Side-chain changes in a nanobody designed against a Yersinia phage protein

The target was a putative phage tail fiber assembly protein from Yersinia, or possibly one domain of it. The site combined helical surface with a long, mostly loop-like stretch toward the C-terminus.

Target sequence: MSHATDMIGALSDEIEGLEDKDDNIPEKLRTDLKAWKQYRVAVKNIDVSLAPNIEWPVSPEAALTEA

Starting nanobody (VHH) sequence: EVQLVESGGGLVQPGGSLRLSCAASGRTISDLVMAWYRQAPGKGRELVAGILPFDVLVYADSVKGRFTISRDNAKNTLYLQMNSLRPEDTAVYYCAALNPDYYKGRIFDEENFDYWGQGTLVTVSS

Here is the predicted structure of the unmutated complex.
């Protein structure tokens, strides 16, 4: 199972746990979950007819690696 | 560290079939972008087929309908089923892998793959 699926599951579980306690959910958890879901969609929507010239979608973790 | 070992190459007549295997060690392959490349004598390496996260499959136009890439996560092994082989398929076939989670840019430029096997020779000749 891909790393993106693991991250989506972990973030979803954390948010669910806070909801069960009736606690506020940090905005960062919601935005991180959304970013990973958007990455998953982008990978699934890759136009494979462009191979080998396929530009890889930037994952949330790759977005953090700036020079 | 990932080590890749190809096998299954050999001599086959045109129209024949071979199945290549790429046994991986050092980490599970389910999280990786994996691909088969080939290099014919006097030519550069070219993408043959790739398997992306979520089982998105990629094929070079020259092999579509004839080759099938797959992986068996339980055996940590990548496969290439090659059918209807032609003399122009003669090449050394390489297994390659990269971790896409930290990656930016064009995914199938060969210089971007971190792990390579030593290759297995496929010869298609009468």

All structures and changes in binding were predicted, not measured. Numbering runs sequentially along each chain, without an antibody scheme. Residues belong to the nanobody unless marked as the target's.

1. Pro53Glu in CDR2 and Pro100Trp in CDR3 replaced two prolines that rested on target Trp56. The variant roughly matched the starting design in predicted binding and was not kept. Glu53 retained Trp56, reached target Ser2 and hydrogen-bonded to target Tyr39, but Trp100 found no stable partner, and Val33 and Asp101 lost contacts. Gains and losses may have cancelled.

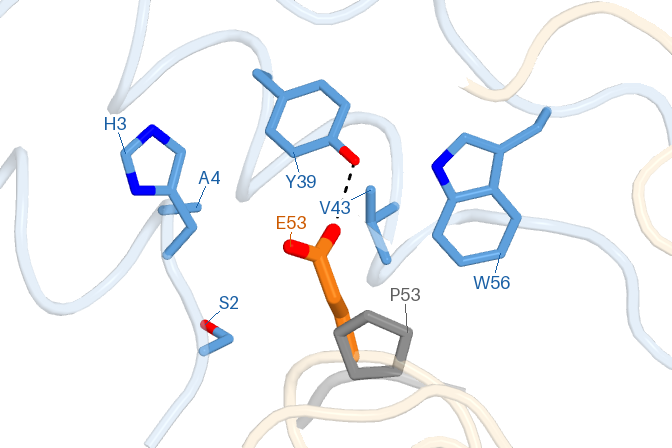
Pro53Glu near target Ser2, Tyr39 and Trp56, with the old side chain gray, the new one orange and target residues blue. These views use one predicted model apiece and draw its polar contacts as dashes; a bond that most other predictions lack is treated as absent in the text.

2. Tyr103Phe removed the hydroxyl from a CDR3 ring lying against target Trp56. Following this change, predicted binding was greatly enhanced, and the variant became the best design so far. Phe103 kept the contact, while Asp101 lost a backbone hydrogen bond to target Ala62. The contacts did not explain the gain, though phenylalanine may avoid the cost of burying a hydroxyl.

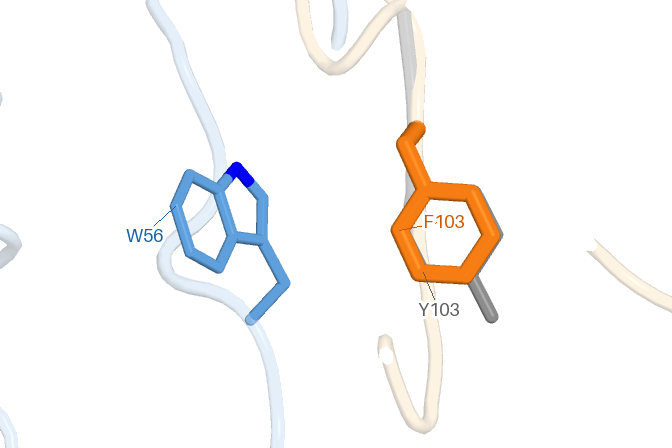
Tyr103Phe beside target Trp56.

3. Lys104His changed a CDR3 lysine that hydrogen-bonded to target Thr65 and the backbone of target Ala62. The modelled interface was worse than that of the best design so far. Histidine kept the Ala62 bond and exchanged Thr65 for target Glu66. A shorter, mostly neutral side chain may suit the target's acidic tail less well.

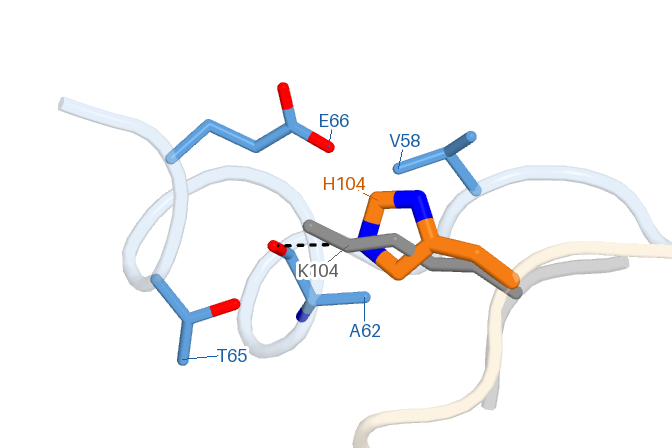
Lys104His near target Ala62, Thr65 and Glu66.

4. Phe54Ile replaced a CDR2 ring that lay across the target's helical residues Arg40, Val43 and Lys44. The variant was predicted to bind far worse. It could not be placed reliably on the target; a branched side chain perhaps covers this helix less well than a flat ring.

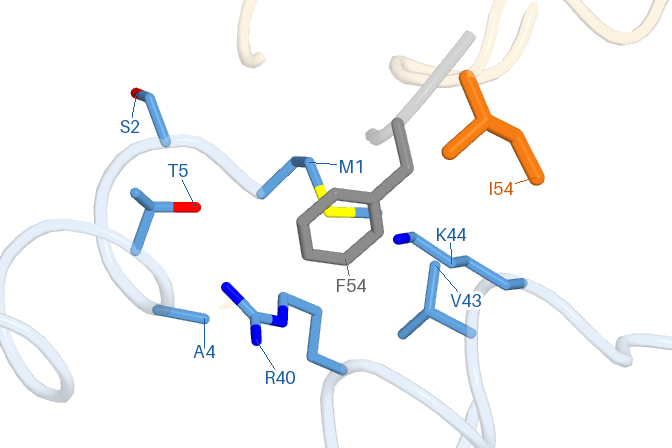
Phe54Ile near target Arg40, Val43 and Lys44.

5. Asp31Glu in CDR1 accompanied Lys104Arg. Asp31 only grazed the target's N-terminus, whereas Lys104 bonded to target Ala62 and Thr65. The pair outperformed the best design so far in prediction and was carried forward. Glu31 remained peripheral, while Arg104 hydrogen-bonded to the backbones of both partners and touched target Ala67. Val33 lost target Trp56, but Asp101 no longer sat near the like-charged target Glu61. Arginine's reach and multiple donors plausibly helped, although neither change was tested alone.

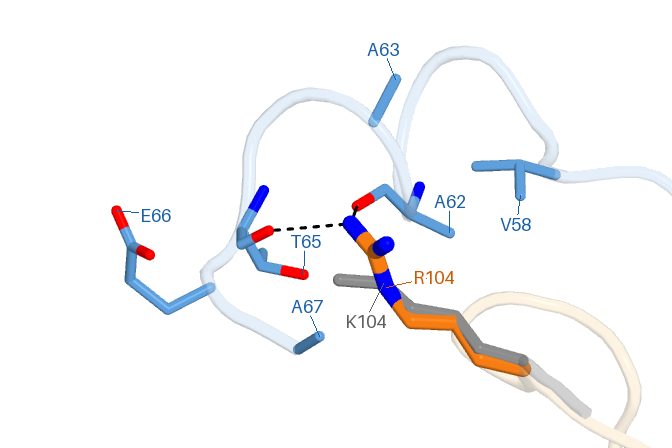
Lys104Arg near target Ala62, Thr65 and Ala67.

6. Pro53Leu and Phe54Met altered CDR2 neighbors, the first touching target Trp56 and the second target Ala4, Arg40, Val43 and Lys44. Following these changes, computed binding was greatly reduced. No dependable model of the complex emerged. Loss of the ring was a possible cause, but this step could not separate the changes.

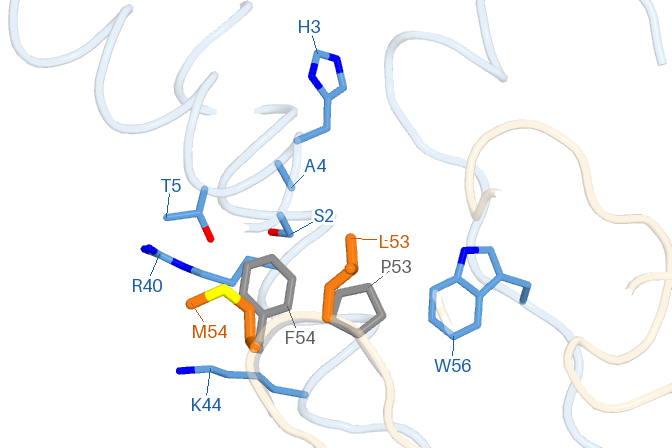
Pro53Leu and Phe54Met, overlaid on the earlier design's pose, near target Arg40, Lys44 and Trp56.

7. Arg104Val shortened the residue that bonded to the target backbone at Ala62 and Thr65. The predicted interface was poorer than that of the best design so far. Valine touched only target Glu66, and its side chain's inability to donate hydrogen bonds probably mattered.

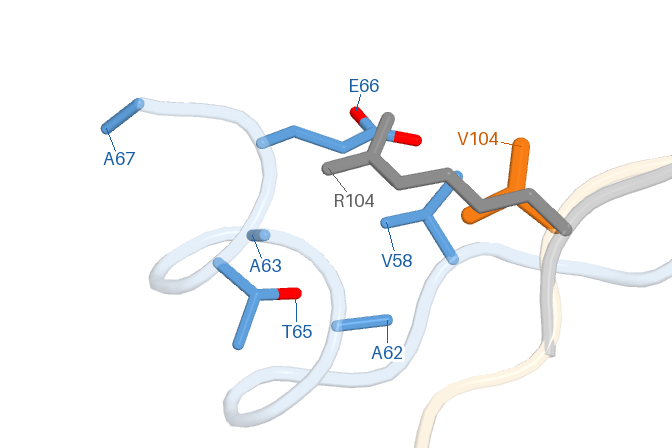
Arg104Val near target Ala62, Thr65 and Glu66.

8. Phe108Ile replaced a CDR3 ring seated against target Pro52 and Ile54. This variant was expected to bind far worse. Its position on the target was uncertain, so no contacts could be assigned. The nonpolar loop patch may need a broad aromatic face.

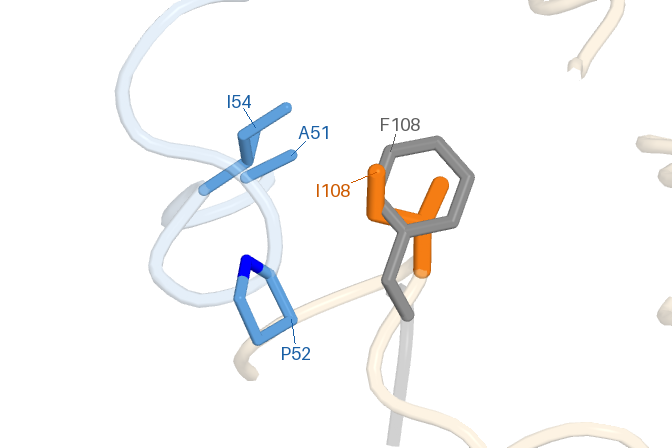
Phe108Ile near target Ala51, Pro52 and Ile54.

9. Phe54Tyr added a hydroxyl to the ring contacting target Ala4, Arg40, Val43 and Lys44. In prediction, it underperformed the best design so far. Tyrosine hydrogen-bonded to target Ser2 but left Ala4, and Ser30 lost its bond to target Met1. The new bond apparently did not repay the cost of accommodating a polar group.

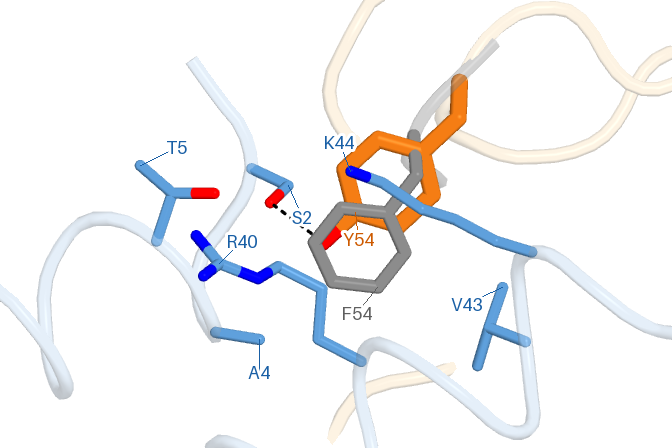
Phe54Tyr near target Ser2, Ala4, Arg40 and Val43.

10. Pro53Leu, now alone, replaced the CDR2 proline touching target Trp56. Predicted binding was enhanced, and the change was kept. Leucine contacted both target Tyr39 and Trp56, and Val33 regained its contact with the latter. Fuller nonpolar packing against these rings was the likely reason. The result also pointed to Phe54Met as the liability in step 6.

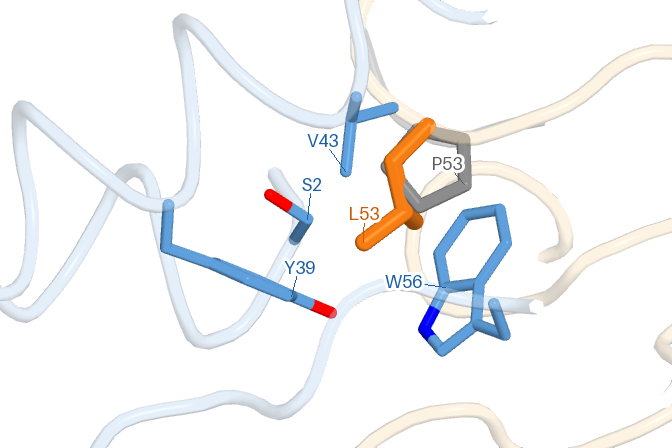
Pro53Leu near target Tyr39 and Trp56.

11. Leu52Tyr in CDR2 and Tyr102Arg in CDR3 changed residues touching target Trp56 and Glu61, respectively. The computed interface was far worse than that of the best design so far. Tyr52 additionally reached target Val43, Ile46 and Val48, and Arg102 bonded to the target's Glu61 backbone. However, Phe54 lost target Ala4 and Val56 lost target Val43. The larger Tyr52 may have crowded its neighbors, although either change could have been responsible.

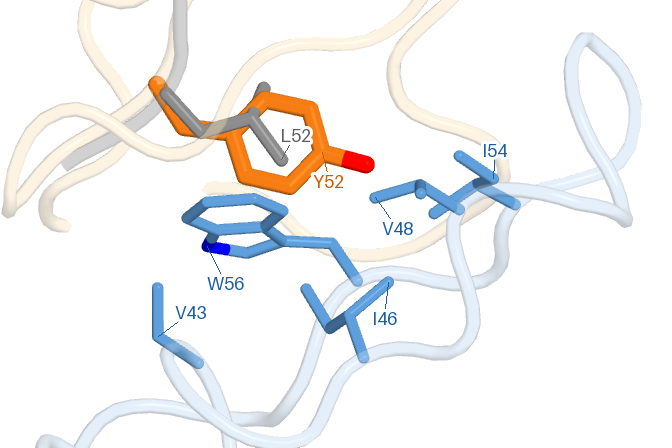
Leu52Tyr near target Val43, Ile46, Val48 and Trp56.

12. Val33Phe in CDR1 was paired with Tyr102Ile; the old residues touched target Trp56 and Glu61, respectively. The variant was predicted to bind much more weakly. Both contacts persisted and Ile102 added target Ala62, but Pro100 lost target Trp56 and Val56 lost target Val43. Excess bulk beside the tryptophan was one possible cause, though it was not isolated.

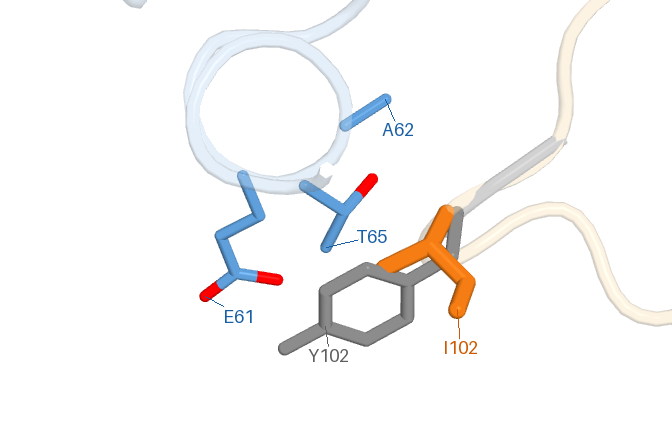
Tyr102Ile near target Glu61, Ala62 and Thr65.

13. Leu53Pro was combined with Arg106Lys in CDR3. Leu53 lay against target Tyr39 and Trp56, and Arg106 hydrogen-bonded to target Asn53. In prediction, the pair fell far short of the best design so far. Proline gave up Tyr39, and lysine only brushed the target loop, without the bond. Undoing step 10 probably explained part of the decline, and the missing bond may have deepened it.

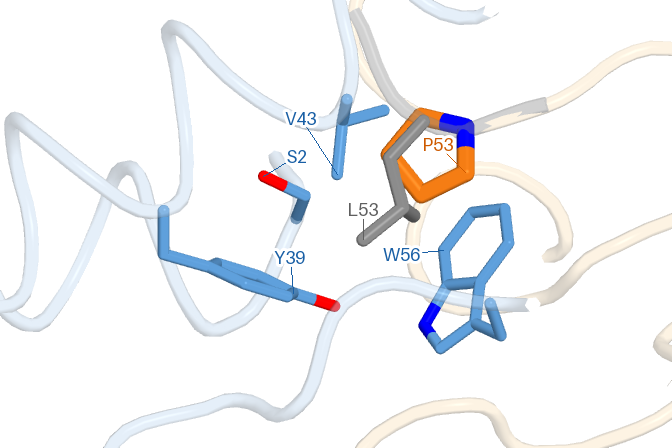
Leu53Pro near target Tyr39 and Trp56.

14. Phe54Gln put an amide in place of the ring spanning target Ala4, Arg40, Val43 and Lys44. Following this change, modelled binding was sharply reduced. Glutamine bonded to the target's Arg40 backbone but packed only against Lys44, and Leu53 lost target Tyr39. A hydrogen bond seemed a poor substitute for broad nonpolar contact.

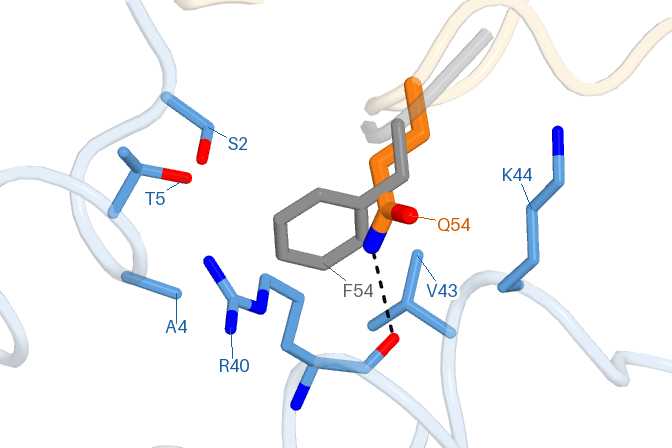
Phe54Gln near target Arg40, Val43 and Lys44.

15. Tyr102Val removed the CDR3 ring beside target Glu61. The predicted interface was about equal to that of the best design so far, which was retained. Valine made the same contact, suggesting that the ring was dispensable and that its loss alone did not explain steps 11 and 12.

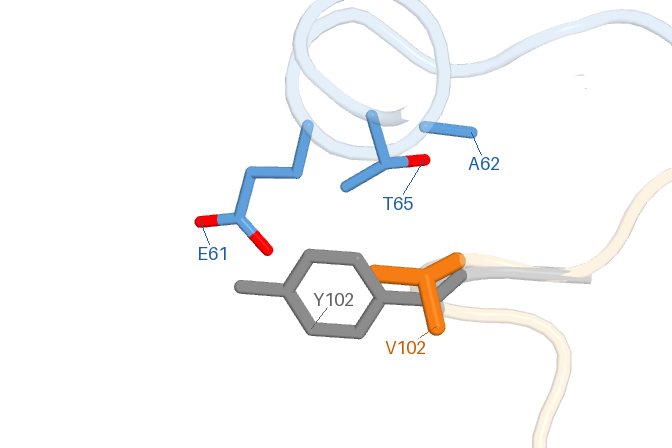
Tyr102Val near target Glu61, Ala62 and Thr65.

16. Ser30Arg enlarged a CDR1 residue that hydrogen-bonded to the backbone of target Met1. The variant was expected to bind worse. Arginine touched Met1 without forming the bond, which may require a short side chain.

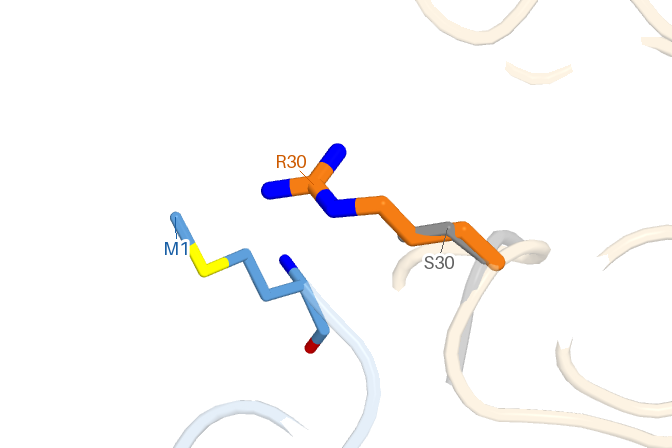
Ser30Arg beside target Met1.

17. Phe54Ser placed a small polar residue where the ring met target Ala4, Arg40, Val43 and Lys44. It was predicted to underperform the best design so far by a wide margin. No reliable binding arrangement was found, presumably because serine offered too little nonpolar surface.

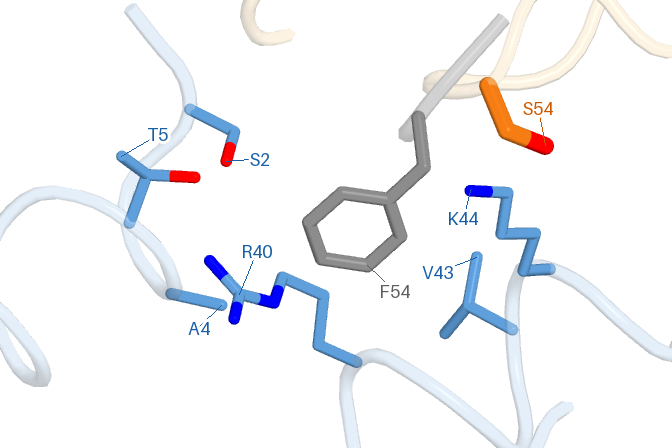
Phe54Ser near target Ala4, Arg40, Val43 and Lys44.

The best design overall came from step 10 and carried Asp31Glu, Pro53Leu, Tyr103Phe and Lys104Arg. Its interface was modelled confidently, and its predicted binding was far better than that of the starting design.

Final sequence: EVQLVESGGGLVQPGGSLRLSCAASGRTISELVMAWYRQAPGKGRELVAGILLFDVLVYADSVKGRFTISRDNAKNTLYLQMNSLRPEDTAVYYCAALNPDYFRGRIFDEENFDYWGQGTLVTVSS

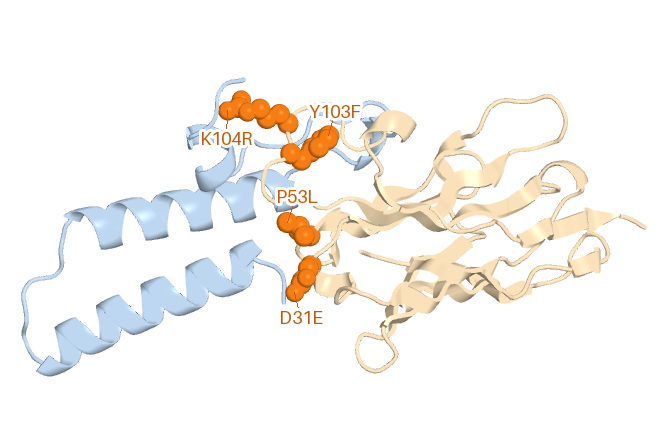
The final complex, with the target pale blue, the nanobody pale orange and side chains differing from the start as orange spheres.

Overall, the predictions favored a nonpolar enclosure for target Trp56, formed by Val33, Leu52, Leu53, Pro100, Phe103 and Ile107. Phenylalanine was preferred to tyrosine at 103, and leucine, which also reached target Tyr39, to proline at 53. They also favored Phe108 against target Pro52 and Ile54, and Phe54 against the helix around target Val43. Every variant lacking Phe54 fared worse, with the still-aromatic tyrosine costing least.

Around this core, the favored design made hydrogen bonds through a long, positive Arg104 at the target's tail, a small Ser30 at its N-terminus and Arg106 at target Asn53. The backbones of Gly105 and Ile107 paired with the target loop, and position 102 tolerated valine. The predictions disfavored losing the ring at 54 or 108, placing hydroxyls on the rings at 54 or 103, and shortening residue 104. Less certainly, because these changes came only in pairs, they disfavored aromatic bulk at 33 or 52 and lysine at 106.